The target was a toxin from Gammaproteobacteria, or possibly one domain of it.

Target sequence: MVANTLVLKPRAEQDLERIFEYSYTEFGWQQAQQYISDLDQTFQTLAASTDLAINYDHVRPGLKAFPVGAHIVFFRATDTGIEVIRVLHQSMDYPRHV

Starting minibinder: SVLREFRKLSPAAQRQFLREYEEFQAEGAGPYGNPSDEEIAEFLRHARDMEGWSPEQRRVVLRVLFAMQAEAKRRAAERAR

Folding the sequences together gives this model.
Amino acid sequence: MVANTLVLKPRAEQDLERIFEYSYTEFGWQQAQQYISDLDQTFQTLAASTDLAINYDHVRPGLKAFPVGAHIVFFRATDTGIEVIRVLHQSMDYPRHV
Amino acid sequence: SVLREFRKLSPAAQRQFLREYEEFQAEGAGPYGNPSDEEIAEFLRHARDMEGWSPEQRRVVLRVLFAMQAEAKRRAAERAR
């Protein structure tokens, strides 16, 4: 069985911290926990099957994207899994932030 | 109680909690004093809710929760001055 790895780049980690803090402050633990849990499940799924993602090579070679809730996960495939670069709100101008 | 909540974690989760909590205290505990049993028990319940999560996601959430708790204690100390 091949283990799939998940790496969060520093900016992606900061993105998740902001998302969780906002959700926790505005909606409480249950909604915030569920939203981050959904993101975690998505990251694990993508690490096992990067073909599910949208190709964003026109922005940056190797870049992939996948929508989750109100956000889009920007990542790249690695030999053993994925590396998450950013998690941005769907309203943001993605080329400026990836 | 703290012991009751701690015992609900699997042995692997117990070791991870102790490691994470020591790390978070080194990063942000500062001059705020020791946490209450109630605060520790709440932190343990959050950690239990994330059992089975990836280490990366779990660390992000727990770090934010610890930072929010430390900030709340800091603000309370400032009002008491």

Every structure and effect described here was computed by comparing predicted complexes, and none was measured.

The first candidate was M68L, on the binder's fourth helix, where the methionine lay against the target's Y24. The predicted effect on binding was essentially nil, and the starting sequence remained the working design. The leucine kept Y24 and also reached the target's E21, so one medium-sized nonpolar side chain apparently served as well as another.

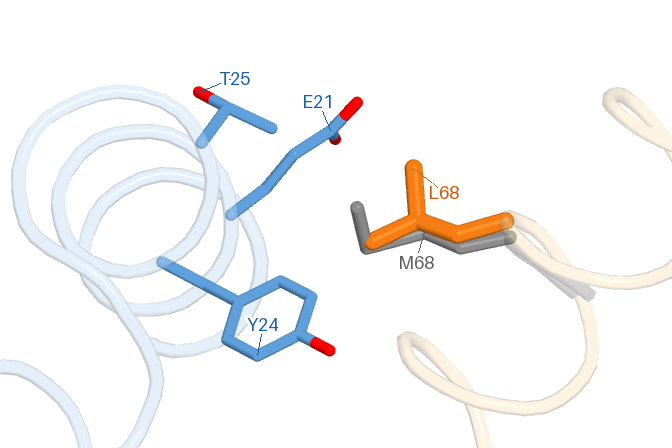
M68L beside target residues E21, Y24 and T25, with the old side chain in gray, the new one in orange and the target's residues in blue. Here and below, any dashes link polar atoms that lie close in one sampled model; a bond that most other predictions lack is treated as absent in the text.

Next came E56Q+R63K, on the same helix. E56 had rested against the target's L8, and R63 had formed salt bridges to its E13 and E17. Modelled binding rose, and the pair entered the working design. Q56 touched the target's strand residues L6 and L8 and hydrogen-bonded to the L6 backbone, while K63 lay along E17 and kept that bridge alone. An amide can donate a hydrogen bond where a carboxylate cannot, which may have helped, but neither edit was tested separately.

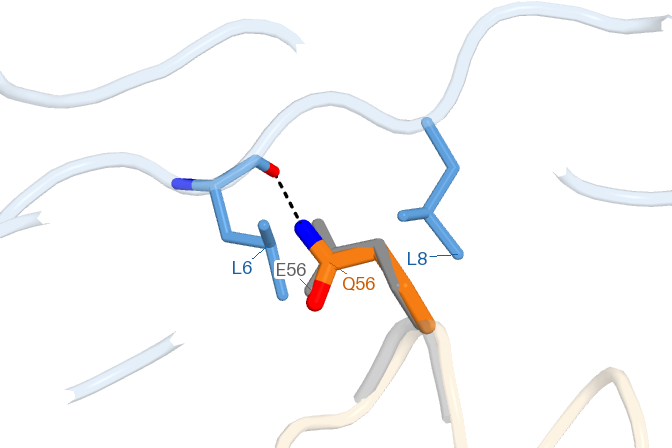
E56Q with target residues L6 and L8.

Q57Y replaced a fourth-helix glutamine that hydrogen-bonded to the backbone of the target's I36 and leaned on its D40 and F43. By the model's reckoning this was a weaker binder than the working design, and it was dropped. The ring touched the target's L6, L8, L16, I36, L39, D40 and F43, and binder S54 gained a hydrogen bond to target Q44. Perhaps the extra contact could not pay for losing the backbone bond while putting a hydroxyl into a largely nonpolar pocket.

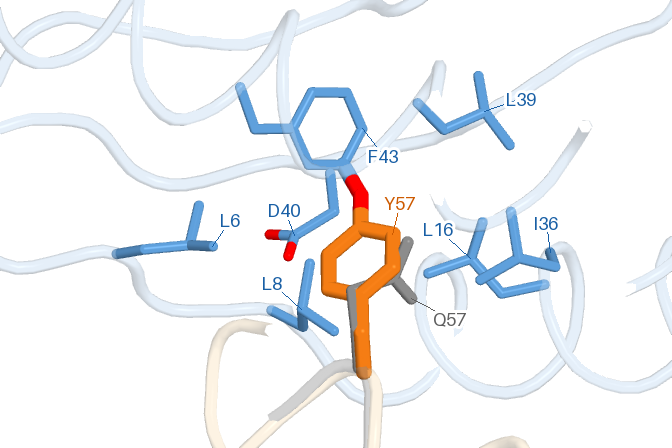
Q57Y among target residues L6, L8, L16, I36, L39, D40 and F43.

K63I changed the binder lysine that lay along the target's E17 and paired with its charge. The computed effect was strongly unfavorable, and the lysine stayed. The model could no longer place the binder reliably, leaving no new contacts to read. Isoleucine offers nothing to an acidic neighbor and suits a helix less well than lysine, and either could have contributed.

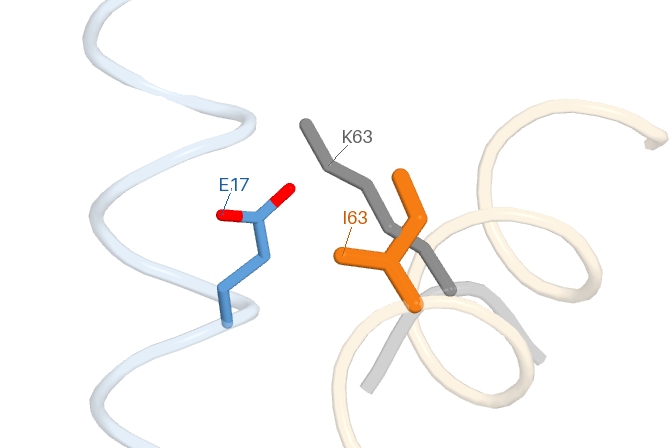
K63I beside target residue E17.

V60Q+V64I altered neighboring turns of the fourth helix. V60 had touched the target's L16 and E17, and V64 its E17, F20 and E21. Predicted binding fell sharply, and both valines were retained. Again there was no trustworthy placement. A longer, polar side chain may have fitted poorly against the target's L16, but the loss could not be assigned to either edit.

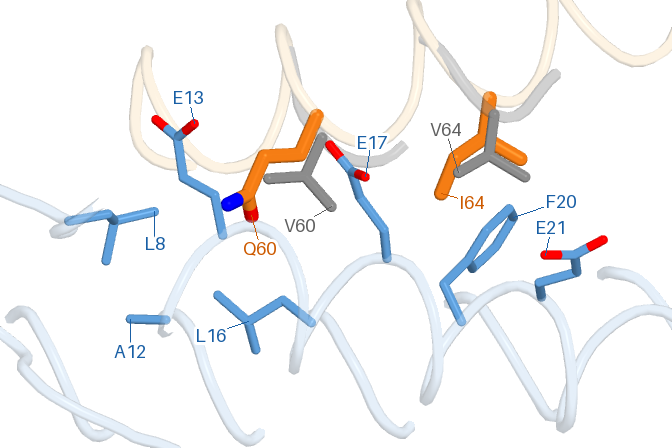
V60Q+V64I laid onto the earlier design's pose, with target residues L8, A12, E13, L16, E17, F20 and E21.

D49I moved to the binder's third helix, where the aspartate touched the target's W29 and hydrogen-bonded to it. The model judged this a much weaker binder, and it was discarded. The complex was too uncertain to inspect. An isoleucine side chain cannot accept a hydrogen bond, so the result suggested that this polar link helped position the helix against the tryptophan.

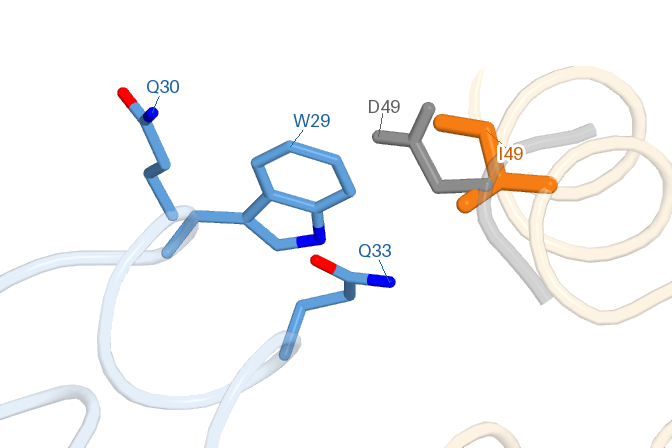
D49I near target residues W29, Q30 and Q33.

Q57L returned to the binder glutamine that contacted the target's D40, F43 and I36 backbone. The predicted effect was favorable, and the edit joined the working design. Leucine gave up the hydrogen bond but nestled against the target's L16, I36, D40 and F43. Taken with the tyrosine result, this suggested that the pocket rewarded a wholly nonpolar side chain more than sheer extent of contact.

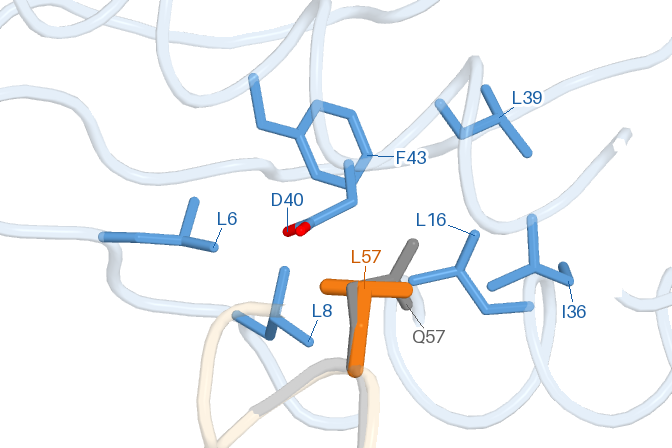
Q57L among target residues L6, L8, L16, I36, L39, D40 and F43.

W53V shrank a binder loop residue that spread across the target's Q33, I36 and S37. Modelled binding held steady, and the working design kept its tryptophan. Valine touched the target's S37 and D40. Binder M50 picked up target I36 and binder R59 bridged to target E13, while binder L57 lost target L16. Those adjustments may have made up for the missing ring.

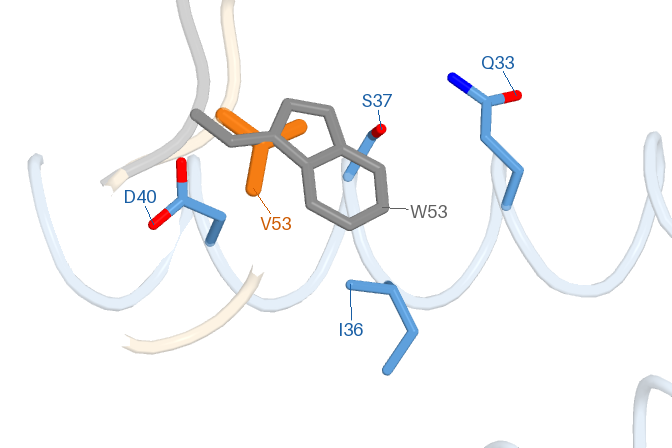
W53V with target residues Q33, I36, S37 and D40.

K63E reversed the charge of the binder residue paired with the target's E17. The model made this a weaker binder, and it was set aside. The new carboxylate sat close to that of E17, so repulsion was a likely cause. Isoleucine had fared worse still, however, which meant that charge was probably only part of what mattered here.

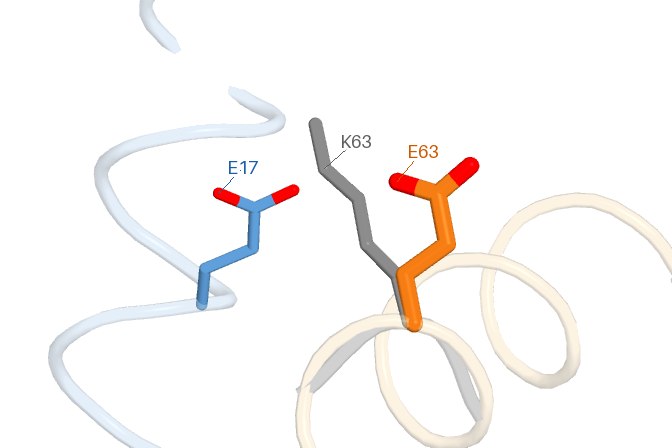
K63E beside target residue E17.

M50F put a ring in place of a third-helix methionine that lay against the target's W29. The computed effect was heavily unfavorable, and methionine stayed. Phenylalanine still touched W29, but binder V61 lost its contact with target I36. The rigid ring may have wedged the surfaces apart where a flexible chain could adapt, although the contacts changed little for so large a loss.

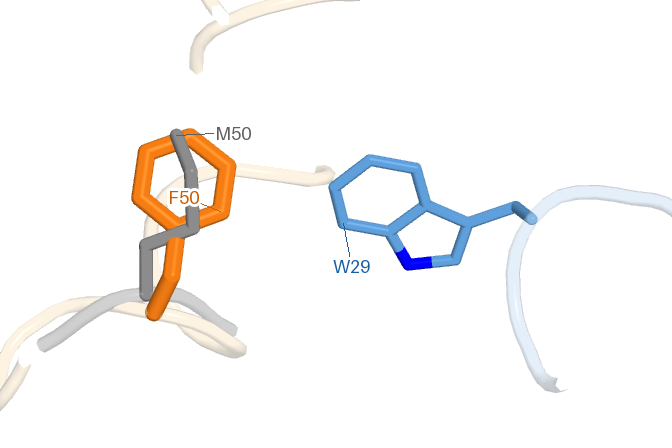
M50F beside target residue W29.

P35F changed a binder loop proline that had no persistent contact with the target. Predicted binding rose substantially, and the candidate became the working design. The phenylalanine made no lasting contact either. Elsewhere, binder H46 gained a hydrogen bond to target W29, binder L65 reached the same tryptophan, and binder M68 reached target E21, while binder K63 stopped lying along target E17 but kept the salt bridge. The loop may have changed how the binder's helices settled, but any such explanation was indirect.

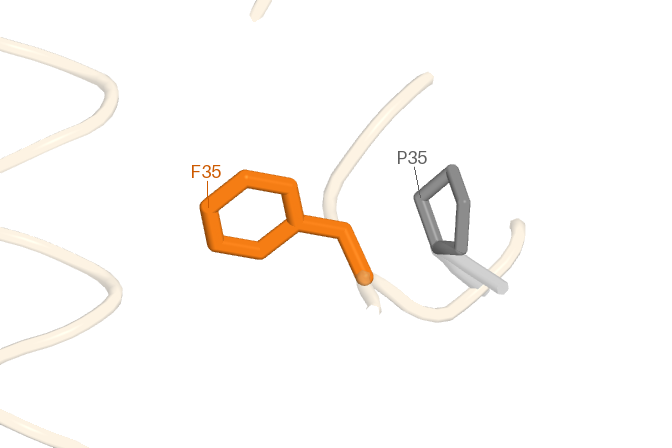
P35F, with no target residue close enough to be drawn.

H46M replaced the third-helix histidine that touched and hydrogen-bonded to the target's W29. By the model's reckoning it bound about as well as the working design, which stayed unchanged. Methionine lay against the target's Y24 and W29, and binder S54 gained a hydrogen bond to target Q44. Broader contact with the aromatic rings plausibly offset the lost bond.

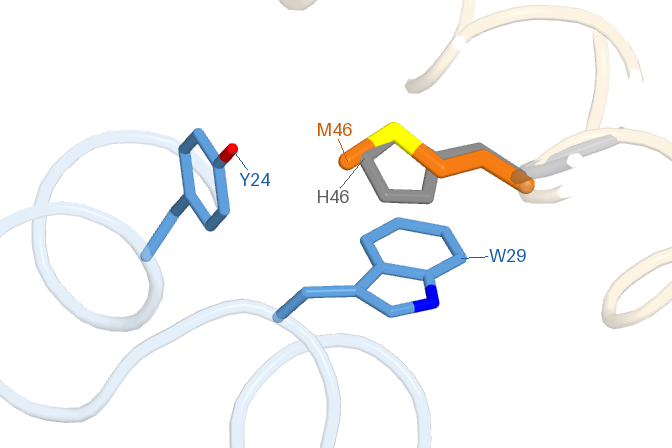
H46M with target residues Y24 and W29.

L65R altered the fourth-helix leucine nested among the target's F20, Y24 and W29. The predicted effect was severely unfavorable, and the edit was rejected. Arginine still touched F20 and W29 and hydrogen-bonded to Y24, while binder M68 lost target E21. Accommodating a long, charged side chain among these rings probably cost more than the new bond returned.

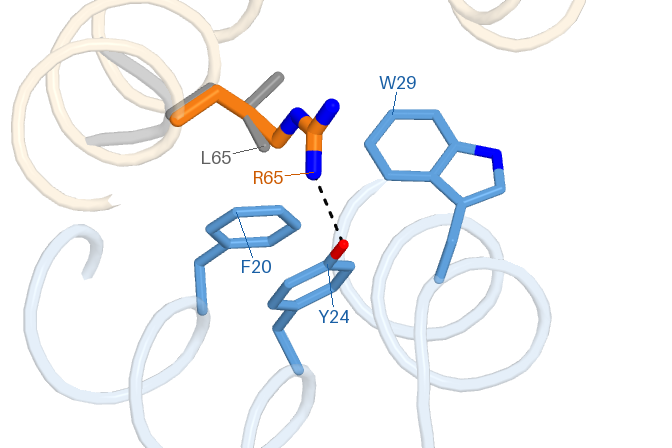
L65R among target residues F20, Y24 and W29.

G52R+L57F combined a binder loop edit with one on the fourth helix. G52 had only grazed the target's D40, whereas L57 sat against its L16, I36, D40 and F43. Modelled binding stayed about level, and neither edit was kept. R52 likewise only grazed D40. F57 added the target's L6 and L39, while binder V61 lost target I36. The pocket seemed to have room for a ring, consistent with the hydroxyl having been tyrosine's problem, though the second edit blurred that comparison.

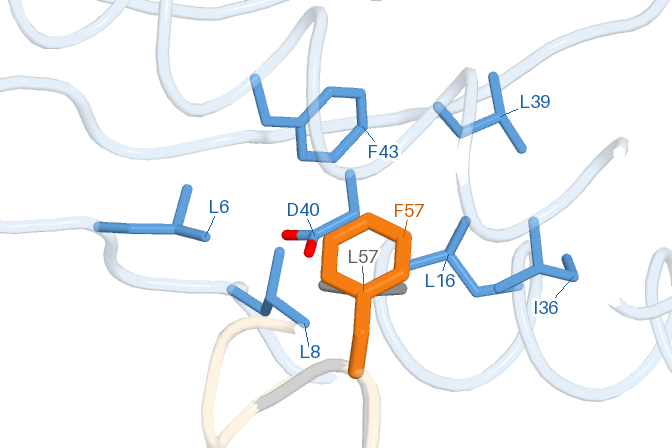
L57F among target residues L6, L8, L16, I36, L39, D40 and F43.

M50E introduced an acid where the binder's methionine touched the target's W29. The model rated it a far weaker binder, and it was dropped. E50 found no stable contact, and the third helix appeared to shift. Binder H46 left W29 to hydrogen-bond with target Q33, binder D49 lost its bond to W29, and binder E39 and E42 met the tryptophan instead. Together with M50F, this suggested that the site needed both nonpolar character and a suitable shape.

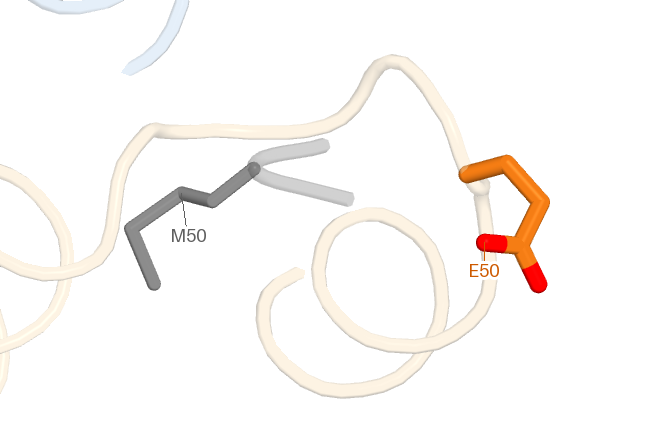
M50E with the old binder laid onto the new pose and no target residue close enough to be drawn.

L65G removed the binder side chain that contacted the target's F20, Y24 and W29. The computed effect was strongly unfavorable, and leucine remained. Glycine only brushed F20. It probably left a cavity beside the rings, and its flexible backbone may also have loosened the helix.

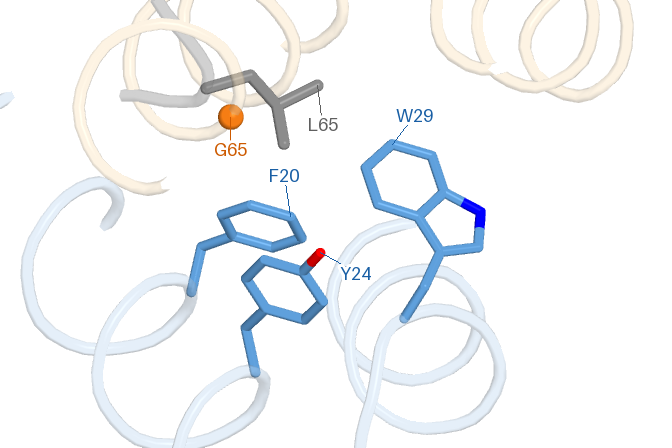
L65G with target residues F20, Y24 and W29.

V64M lengthened the binder residue lying against the target's E17, F20 and E21. Predicted binding hardly moved, and valine was retained. Methionine kept the same partners and binder M68 gained target F20, but binder K63 lost its bridge to target E17 and binder L65 lost target Y24. The position appeared to tolerate a longer chain, and the bridge was evidently dispensable in this setting.

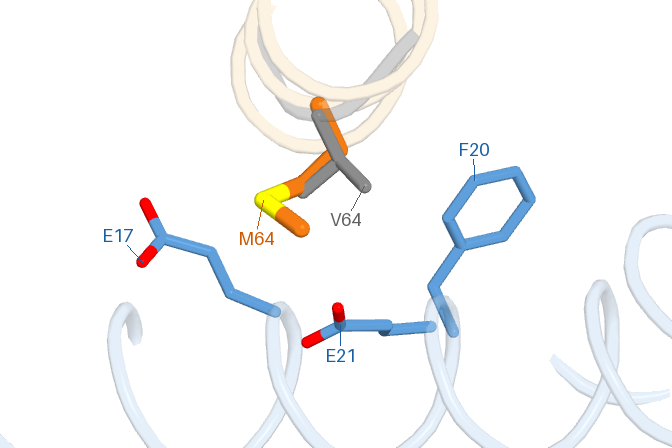
V64M with target residues E17, F20 and E21.

V64R+L65D placed opposite charges side by side on the fourth helix. V64 had touched the target's E17, F20 and E21, and L65 its F20, Y24 and W29. The model found this about as good a binder as the working design, and it was not adopted. R64 lay against E17 and F20 and formed a salt bridge to E21, while D65 only skimmed the rings. Binder D49 gained a hydrogen bond to target Q30 and binder M68 reached target F20, but the H46 bond to target W29 and the K63 bridge to target E17 disappeared. The new bridge may have compensated, yet the contacts did not really explain why aspartate was tolerated where arginine and glycine were not.

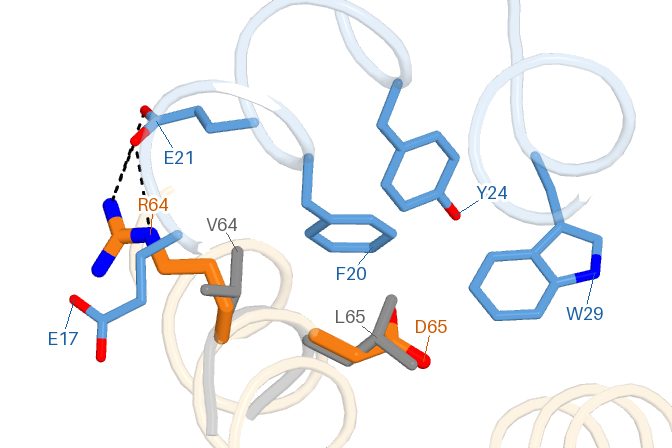
V64R+L65D with target residues E17, F20, E21, Y24 and W29.

The best design overall carried P35F+E56Q+Q57L+R63K. Its modelled interface was confident, and its predicted binding was far better than that of the start.

Final sequence: SVLREFRKLSPAAQRQFLREYEEFQAEGAGPYGNFSDEEIAEFLRHARDMEGWSPQLRRVVLKVLFAMQAEAKRRAAERAR

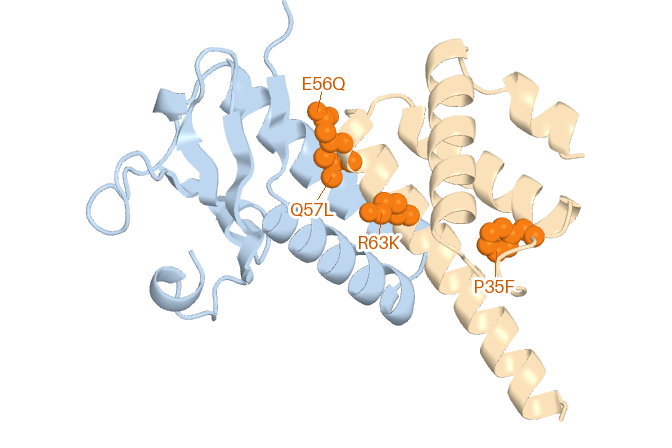
The final complex, with the target in pale blue, the binder in pale orange and the side chains that differ from the start as orange spheres.

For this target, the predictions favored a helix presenting nonpolar side chains to the surface formed by L16, F20, Y24, W29, I36 and F43. Binder position 57 did well with leucine and poorly with tyrosine, and phenylalanine was tolerated in a paired edit. Valines at 60, 61 and 64 supported that face, although 61 was never varied and 64 accepted longer chains. Leucine was the safest choice at 65, where arginine and glycine were costly and aspartate passed only in a candidate that also carried V64R.

Around the target's W29, the predictions favored a hydrogen-bonding aspartate at binder position 49 over isoleucine, and a flexible, nonpolar methionine at 50 over a ring or an acid. At the edges, they favored glutamine at 56, by the target's L6 backbone, together with lysine at 63, facing its E17, where an acid or isoleucine was best avoided. Binder positions 46, 53 and 68 were forgiving of the substitutions tried. The largest predicted gain came from phenylalanine at 35, so the binder's loop away from the interface also deserved attention.